One lysine stands out on this target. It sits on a helix beside a histidine and a second lysine, so any binder settling here meets a patch of positive charge. The protein is a glutathione S-transferase C-terminal domain-containing protein from a Verrucomicrobiota bacterium, and the binder is a nanobody, a small single-domain antibody that grips mainly with three loops, CDR1, CDR2 and CDR3.

Target sequence: MQSILWRFLESEVEGYGFKLNDIYWQELVPKSEWWAFMRHKERKFGRGCLGLWREQQPQLLEGLARSLLPFEEMLTGHAFLLGERPRFVDFDLHGMLGNFLYSGHYALPAAHCKLKDWHVRMGGVKPVRSQ

Starting binder sequence: QVQLVESGGGSVQAGGSLRLSCAASGYTYSIKIMGWFRQAPGKEREGVAALKKRTGRTYYADSVKGRFTVSLDNAKNTVYLQMNSLKPEDTALYYCAAGDYFGPGGSWVDAMDYWGQGTQVTVSA

Co-folded model of the target and the binder:
Amino acid sequence: MQSILWRFLESEVEGYGFKLNDIYWQELVPKSEWWAFMRHKERKFGRGCLGLWREQQPQLLEGLARSLLPFEEMLTGHAFLLGERPRFVDFDLHGMLGNFLYSGHYALPAAHCKLKDWHVRMGGVKPVRSQ
Amino acid sequence: QVQLVESGGGSVQAGGSLRLSCAASGYTYSIKIMGWFRQAPGKEREGVAALKKRTGRTYYADSVKGRFTVSLDNAKNTVYLQMNSLKPEDTALYYCAAGDYFGPGGSWVDAMDYWGQGTQVTVSA
């Protein structure tokens, strides 16, 4: 179960999230790295990709909201994604959403009320001790 | 550009240990994951281990679980692979790799945009 969710997070949720963050790259990337950042993204995703993602921002937001729907549904009757305690998937999704929210330009999808409550709960959970 | 420099390869007898190092330099902002791949002669390149920089989440091939440990020194942008209980089947050219997004398949093996030149690991019976 957790490995399937993990693949979905890394393919779908992260996929929409990084493009949405990259729209604000000039605020997030140090100026000294702007040329290398642009070259990297255009080599990987095509010339003009950052401009295209900016034009497609509403569709990317809708895609992210759709990709999060399974997690909203999983929280029906559960405090965390896989039950009554947080697991690795909870911490990874929380981290991905933290990156998405970091720029200050976005909020969690309004329709995902359980996910918003879960996000508040995760903010109160102690991190797993790093090794 | 990103430069990845591997070190620590060599020859060892079965049962032995080696520790590989890979230092990343240059443009590092978009590096979100670092890892290790290997390619034996006549075989396809395969993922060995990887680590996400922000969360510390690790990934391992089933064939190396319990024997290999990937770790990261964030201050040095250096990823390590501790290889214990080495077997002749681990003989390969080991590549350091780095990337920023896992790709459409959701597999950490598809996430890599930058590659080192490789370091040889040889395990004799």
């Amino acid at each position: 179960m957790q490995s399937i969710l993990w693949r979905f997070l890394e393919s779908e949720v992260e996929g929409y999230g990084f493009k949405l963050n990259d729209i604000y790259w000039q605020e997030l990337v140090p100026k000294s790295e702007w040329w290398a950042f642009m070259r990297h993204k255009e080599r990987k995703f095509g010339r003009g990709c950052l401009g295209l993602w900016r034009e497609q921002q509403p569709q990317l937001l809708e895609g992210l909201a759709r990709s999060l729907l399974p997690f909203e549904e999983m929280l029906t009757g559960h405090a965390f994604l896989l039950g009554e305690r947080p697991r690795f998937v909870d911490f990874d999704l929380h981290g991905m959403l933290g990156n998405f929210l970091y720029s200050g330009h976005y909020a969690l999808p309004a329709a995902h009320c359980k996910l918003k409550d879960w996000h508040v709960r995760m903010g109160g959970v102690k991190p797993v001790r790093s090794q | 550009q990103v430069q990845l420099v591997e070190s620590g390869g060599g020859s060892v007898q079965a049962g032995g240990s080696l520790r590989l190092s890979c230092a990343a330099s240059g443009y590092t902002y978009s590096i979100k994951i670092m890892g290790w791949f290997r390619q034996a002669p006549g075989k396809e390149r395969e993922g060995v281990a990887a680590l996400k920089k922000r969360t510390g989440r690790t990934y391992y091939a089933d064939s190396v679980k319990g024997r290999f440990t990937v770790s990261l020194d964030n201050a040095k942008n250096t990823v390590y692979l501790q290889m214990n209980s080495l077997k002749p089947e681990d003989t390969a050219l080991y590549y350091c790799a780095a990337g920023d997004y896992f790709g459409p398949g959701g597999s950490w093996v598809d996430a890599m945009d930058y590659w080192g030149q490789g370091t040889q690991v040889t395990v004799s019976a």

Residues are numbered sequentially along each chain, not by an antibody scheme. The lysine is the target's K44, and its neighbors are H40 and K41. The site also has an acidic side, with the target's E10, E14 and D92, and greasy or aromatic stretches around W6, F18, F37 and F45. Every structure here, and every gain, loss or tie, was computed rather than measured in a laboratory.

In each step below, one or two edits were made to the best design so far, and the result either replaced that design or was set aside.

### Step 1: Y29F and F102I

Y29, in the binder's CDR1, packed against the target's L28, V29, P30 and F37. Its side chain hydrogen-bonded to the backbone of L28, and its own backbone bonded to E33. F102, in CDR3, packed on the target's E10. The edits swapped Y29 for phenylalanine and F102 for isoleucine.

Given both edits, the binder was predicted to bind the target worse, so neither was kept. The model placed neither new side chain reliably. One plausible factor is that phenylalanine lacks the hydroxyl that tyrosine used for its side-chain hydrogen bond, but the two edits cannot be separated.

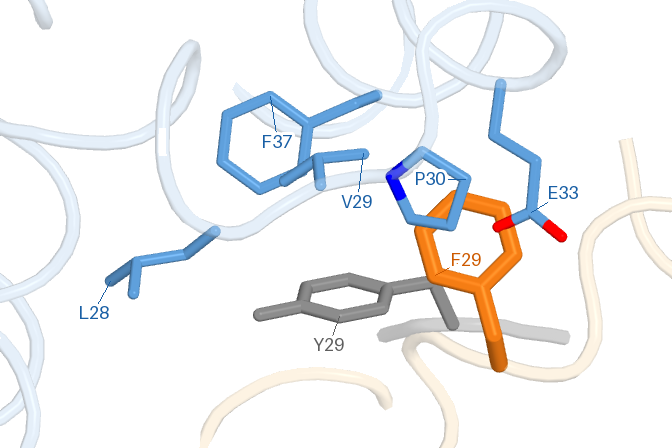
Y29F in close-up, laid onto the earlier design's pose, with the old side chain gray, the new one orange and the target's L28, V29, P30, E33 and F37 blue. Dashes in these pictures mark polar contacts in a single prediction; some don't hold up in repeat predictions, and the text doesn't count them.

### Step 2: R54N and G103A

R54, in CDR2, hydrogen-bonded to the target's N99 and packed on it. G103, in CDR3, made only slight contact with the target's E10 and S11. Here R54 became asparagine and G103 became alanine.

Predicted binding by this variant resembled that of the best design so far, which stayed in place. N54 made only light contact with the target's E14, G95, M96 and N99, and A103 had no lasting contact. Nearby, the binder's T55 gained a hydrogen bond to D92 and packed on it, which may have offset the loss of arginine's contacts.

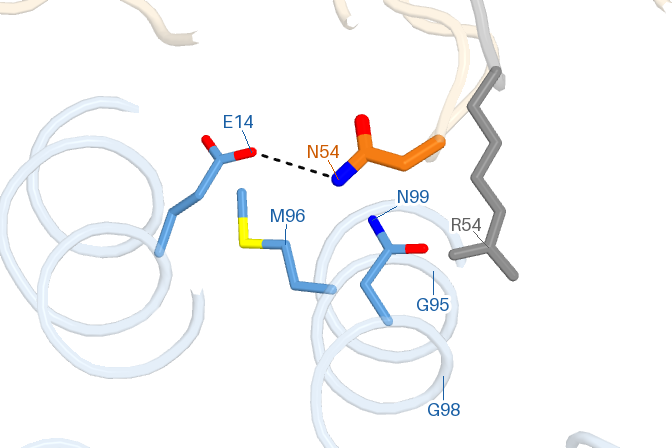
R54N in close-up, with the target's E14, G95, M96, G98 and N99.

### Step 3: D100S

D100, in CDR3, faced the positive patch. It formed salt bridges with the target's K41 and K44, and it hydrogen-bonded to H40 and packed on it. The single edit put serine there.

Put simply, D100S was predicted to make the binder stick to the target less tightly, and it was dropped. The new serine's position was uncertain, so its contacts can't be read. The likely reason is charge: serine is polar but neutral, and cannot form a salt bridge with a lysine.

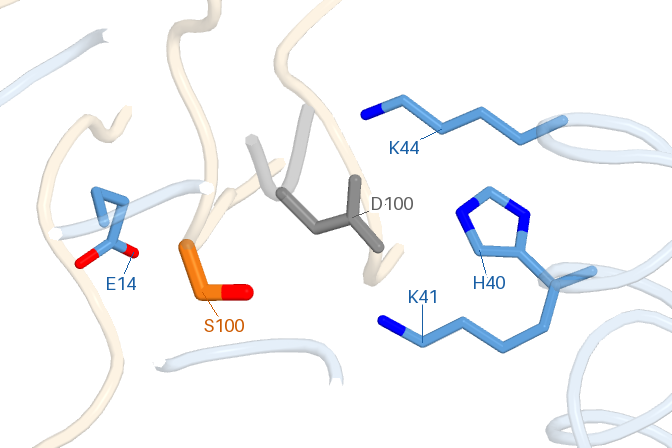
D100S in close-up, with the target's E14, H40, K41 and K44.

### Step 4: S30G and D113A

S30, in CDR1, lightly touched the target's F37, H40 and K41. D113, in CDR3, packed on H40 and K44 and formed a salt bridge with K44. The edits made S30 a glycine and D113 an alanine.

Taken together, these edits appeared to disfavor binding in the predictions, and the design was left unchanged. Neither new residue was placed with confidence. Alanine carries no charge to pair with K44, which may have contributed, though S30G could have played a part too.

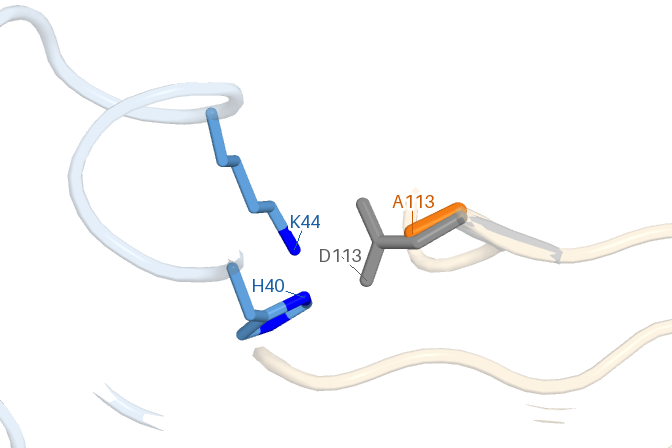
D113A in close-up, laid onto the earlier design's pose, with the target's H40 and K44.

### Step 5: R54N and Y114F

R54N returned with a new partner. R54 still bonded to and packed on the target's N99, while Y114, in CDR3, hydrogen-bonded to H40 and packed on it. The second edit made Y114 a phenylalanine.

With both edits, the binder was predicted to show a large gain in affinity over the best design so far, and it took that place. N54 now hydrogen-bonded to the target's E14, and F114 kept its packing on H40 without the hydrogen bond. Elsewhere in the binder, Y29 gained a hydrogen bond to N21, T55 packed on D92, and Y101's backbone bonded to K44, while Y59 stopped packing on W6. Phenylalanine keeps the aromatic ring, which may be what matters beside H40. Still, the gain belongs to the pair, since neither edit was tried alone.

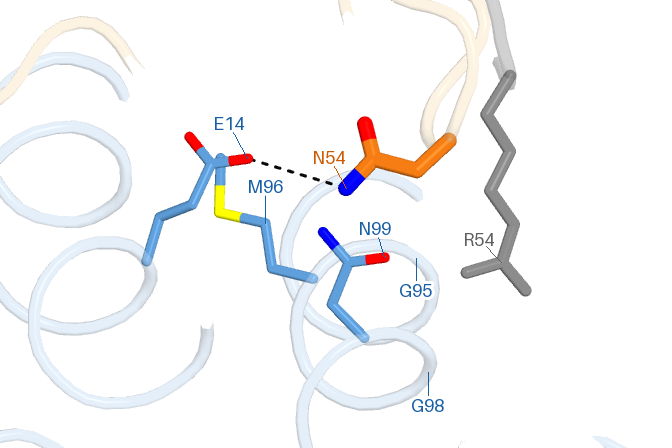
R54N in close-up, with the target's E14, G95, M96, G98 and N99.

### Step 6: N54S

The binder's new N54, hydrogen-bonded to the target's E14, was now changed to serine.

The N54S variant, set against the best design so far, was predicted to be an equivalent binder, and N54 was retained. S54 made only glancing contact with the target's E14, G95 and N99. Both side chains are small, polar and uncharged, which may be why the exchange cost so little.

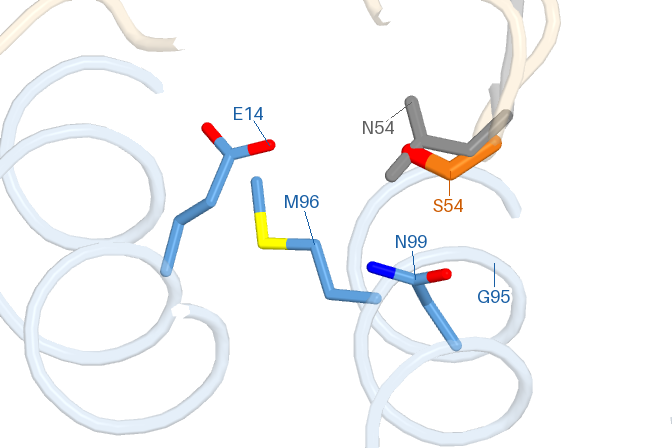
N54S in close-up, with the target's E14, G95, M96 and N99.

### Step 7: Y27W and Y29W

Two CDR1 tyrosines changed together. Y27 packed on the target's E33, A36, F37 and H40. Y29 packed on L28, V29 and F37 and hydrogen-bonded to N21. Both became tryptophan.

If the binder was given this pair, the model expected it to bind the target better, and both edits were carried forward. W27 kept its packing and added a hydrogen bond to E33. W29 bonded to the backbone of L28 and reached Y102 as well. The binder's Q1 gained a backbone hydrogen bond to E33 and K32 packed on N99, while Y59 lost its bond to E10. Tryptophan's larger aromatic surface probably suits this partly greasy area.

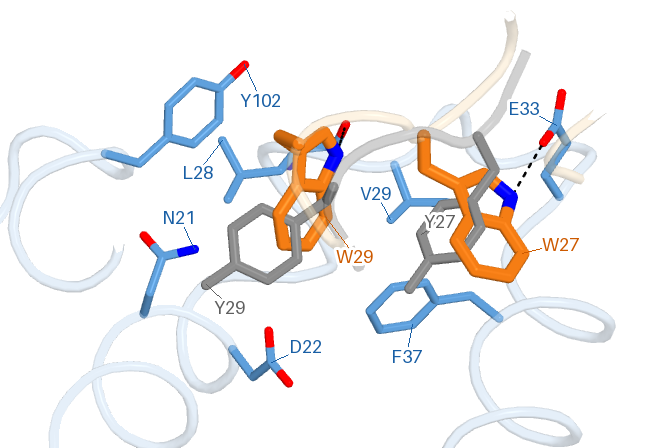
Y27W and Y29W in close-up, the old binder laid onto the new pose, with the target's N21, D22, L28, V29, E33, F37 and Y102.

### Step 8: W27Y

This edit reversed half of the previous step, returning W27 to tyrosine while W29 stayed. W27 had bonded to the target's E33 and packed on E33, A36, F37 and H40.

Predicted binding by the W27Y variant trailed that of the best design so far, so W27 remained. Y27 packed only on the target's F37. The smaller ring offers less surface, a likely reason for the loss.

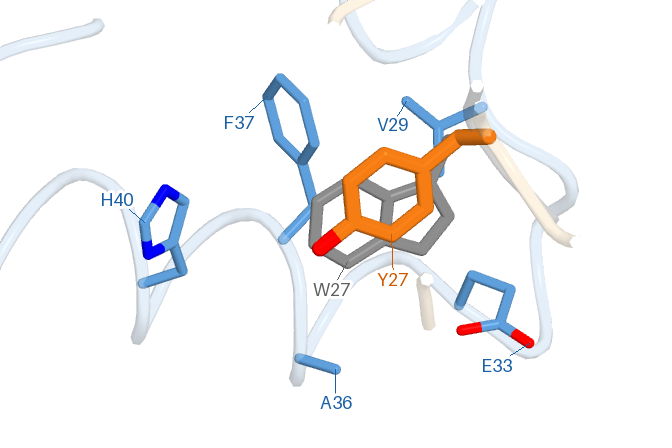
W27Y in close-up, with the target's V29, E33, A36, F37 and H40.

### Step 9: Y59V and Y101F

Y59, in CDR2, now only brushed the target's W6 and E10. Y101, in CDR3, was more deeply engaged: its side chain hydrogen-bonded to the backbone of E10 and packed on E14, G15, F18 and F45. The edits were valine for Y59 and phenylalanine for Y101.

Put simply, the two edits were predicted to make the binder stick less tightly, and neither was adopted. F101 still packed on the target's G15, F18 and F45, but its hydrogen bond was gone, as expected without a hydroxyl. V59 made no stable contact, and the binder's K52 lost its salt bridge with E10. How much each edit contributed is unknown.

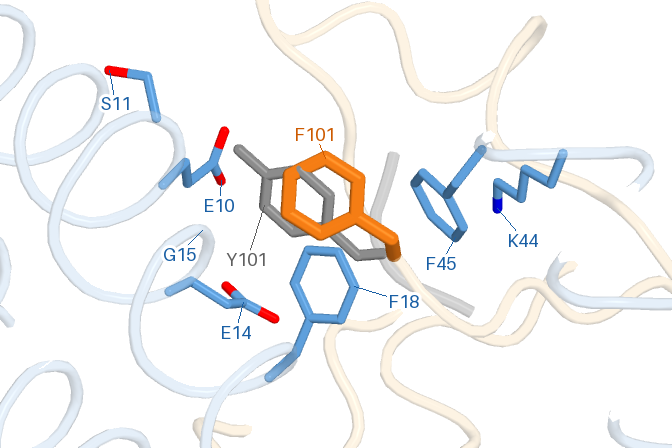
Y101F in close-up, with the target's E10, S11, E14, G15, F18, K44 and F45.

### Step 10: K52L and G103Q

K52, in CDR2, formed salt bridges with the target's E10 and E14. G103 still just grazed E10. K52 became leucine and G103 became glutamine.

Taken together, these edits appeared to disfavor binding strongly, by prediction, and were discarded. Neither new residue held a stable contact, and the binder's Y101 lost both its bond to the backbone of E10 and its packing on G15. Leucine has no charge to offer two glutamates, which probably hurt, although G103Q may share the blame.

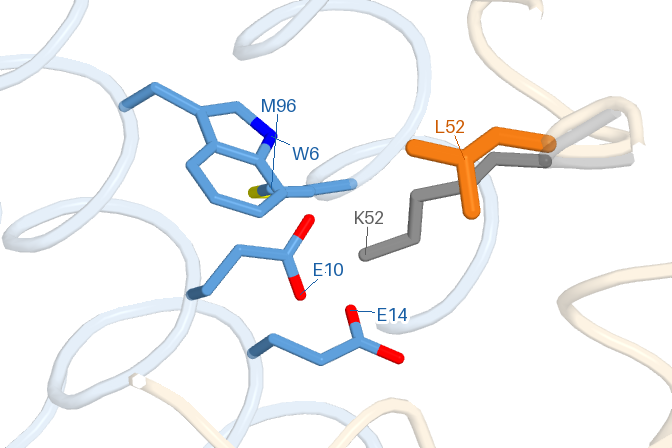
K52L in close-up, with the target's W6, E10, E14 and M96.

### Step 11: R57V

R57, in CDR2, packed on the target's W6 and formed a salt bridge with D92. Valine replaced it.

After R57V, the binder was expected to show a loss in affinity relative to the best design so far, and R57 was restored. V57 packed on the target's F88 instead, as did the binder's T55. K32 no longer packed on N99, and Y101 lost its bond to E10 and its packing on G15. An uncharged valine cannot pair with D92, the simplest explanation for the drop.

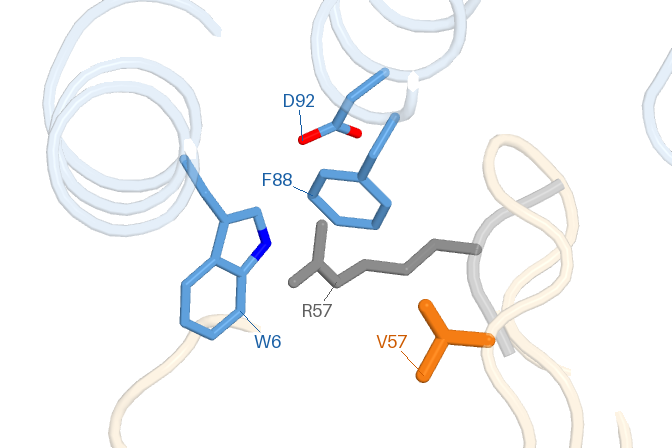
R57V in close-up, with the target's W6, F88 and D92.

### Step 12: K32Y

K32, in CDR1, packed on the target's N99. This edit made it a tyrosine.

The K32Y variant, set against the best design so far, was predicted to be a much stronger binder, and it became the new best. Y32 packed on the target's E14, F18 and N99. The binder's N54 regained a hydrogen bond to E14, T55 packed on M96, and D100's backbone bonded to K44, while K52 lost its salt bridge with E10. An aromatic ring is a natural neighbor for F18, which likely explains part of the gain.

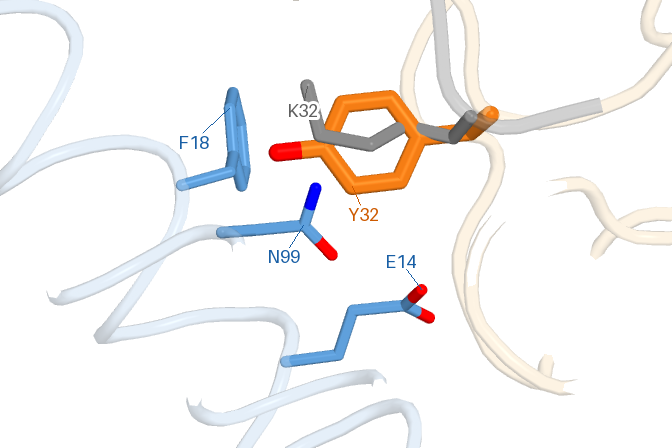
K32Y in close-up, with the target's E14, F18 and N99.

### Step 13: R57D

R57, still packed on the target's W6 and paired with D92, was tested again, this time as aspartate.

Given R57D, the binder was predicted to bind the target far worse, and the edit was rejected. D57 sat near D92, negative beside negative, and repulsion is the likely reason. The binder's Y32 also lost its packing on F18 and N99, and N54 its bond to E14.

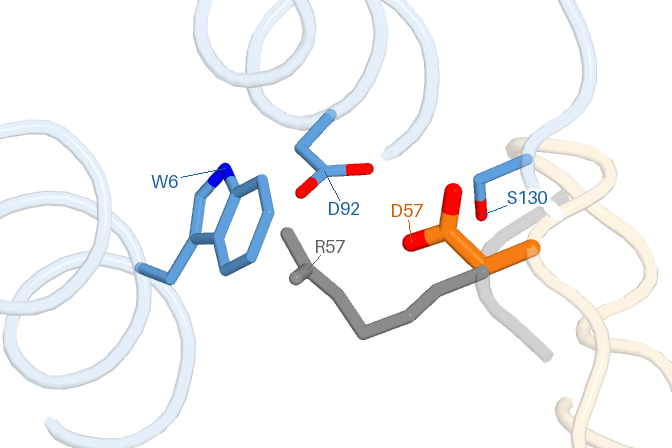
R57D in close-up, with the target's W6, D92 and S130.

### Step 14: N54G and Y101K

N54 now hydrogen-bonded to the target's E14 and N99 and packed on G95 and N99. Y101 still bonded to the backbone of E10 and packed on E14, G15, F18 and F45. The edits were glycine for N54 and lysine for Y101.

Predicted binding by this variant trailed far behind that of the best design so far, which was kept. G54 only skimmed the target's F91, and K101 lightly touched E10, E14 and K44. The binder's K52 and D100 gained salt bridges with E10 and K44, but S30 lost its bond to K41, and D100 lost its backbone bond to K44 and its packing on F45. Lysine has no aromatic ring to set against F18 and F45, a probable cost, with N54G's share unresolved.

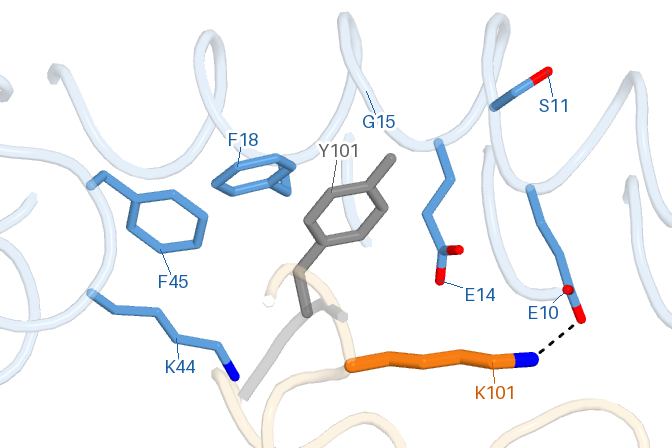
Y101K in close-up, with the target's E10, S11, E14, G15, F18, K44 and F45.

### Step 15: K53H and G103L

K53, in CDR2, had no stable contact with the target, and G103 only grazed E10. They became histidine and leucine.

Put simply, this pair was predicted to make the binder stick to the target far less tightly, and it was not kept. Neither new residue found a lasting contact. The binder's W29 gained a bond to the backbone of L28 and K52 one salt bridge with E10, while D100 and A111 lost their backbone bonds to K44. These changes do not clearly explain so large a drop.

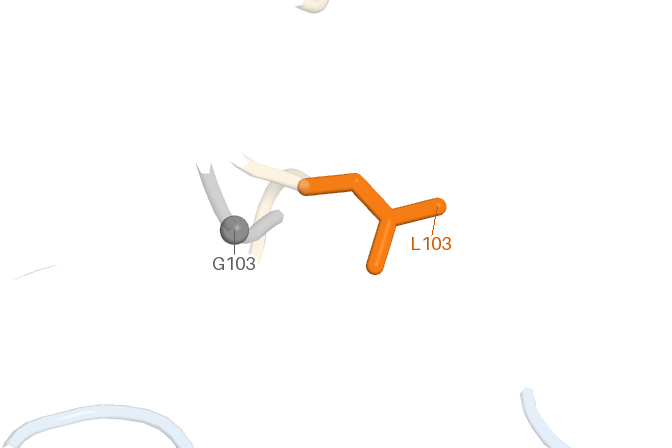
G103L in close-up, with no target residue near enough to be drawn.

### What this target wants from a binder

The best design overall was the one reached at step 12, carrying Y27W, Y29W, K32Y, R54N and Y114F. It was predicted to bind far better than the starting design.

Final binder sequence: QVQLVESGGGSVQAGGSLRLSCAASGWTWSIYIMGWFRQAPGKEREGVAALKKNTGRTYYADSVKGRFTVSLDNAKNTVYLQMNSLKPEDTALYYCAAGDYFGPGGSWVDAMDFWGQGTQVTVSA

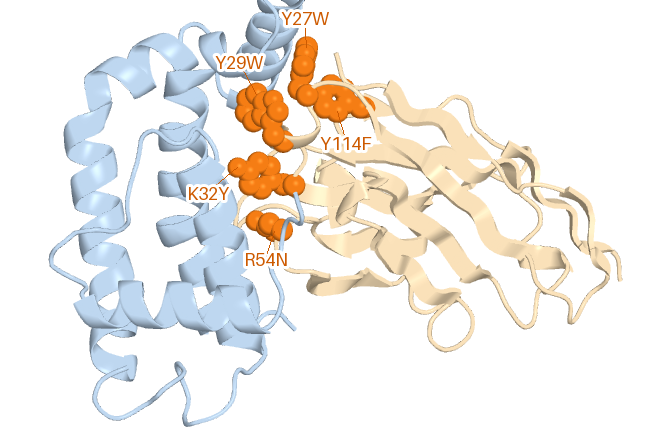
The whole final complex, with the target pale blue, the binder pale orange and the side chains that differ from the start as orange spheres.

The predictions favor matching charge on both sides of the site. Toward the target's H40, K41 and K44, the binder wants acids: losing D100 alone was costly, and losing D113 was costly alongside S30G. Toward D92 it wants a positive residue at 57, where neutral valine was worse and acidic aspartate far worse. K52, facing E10 and E14, probably matters in the same way, though it was tested only together with G103Q.

Between the charges, the predictions favor aromatic rings. Tryptophan at 27 and tyrosine at 32 each have support from a single edit. Tryptophan at 29 and phenylalanine at 114 arrived in winning pairs, so their own shares are open. At 101, tyrosine looks best, since phenylalanine and lysine both came with losses, each beside another edit.

Position 54 seems to accept a small polar residue, with asparagine and serine about equal. The things to avoid are an acid near D92 and the loss of an acid near the lysines. Changes at G103 deserve caution: none came with a gain, and glutamine and leucine came with large losses, but none was tested alone.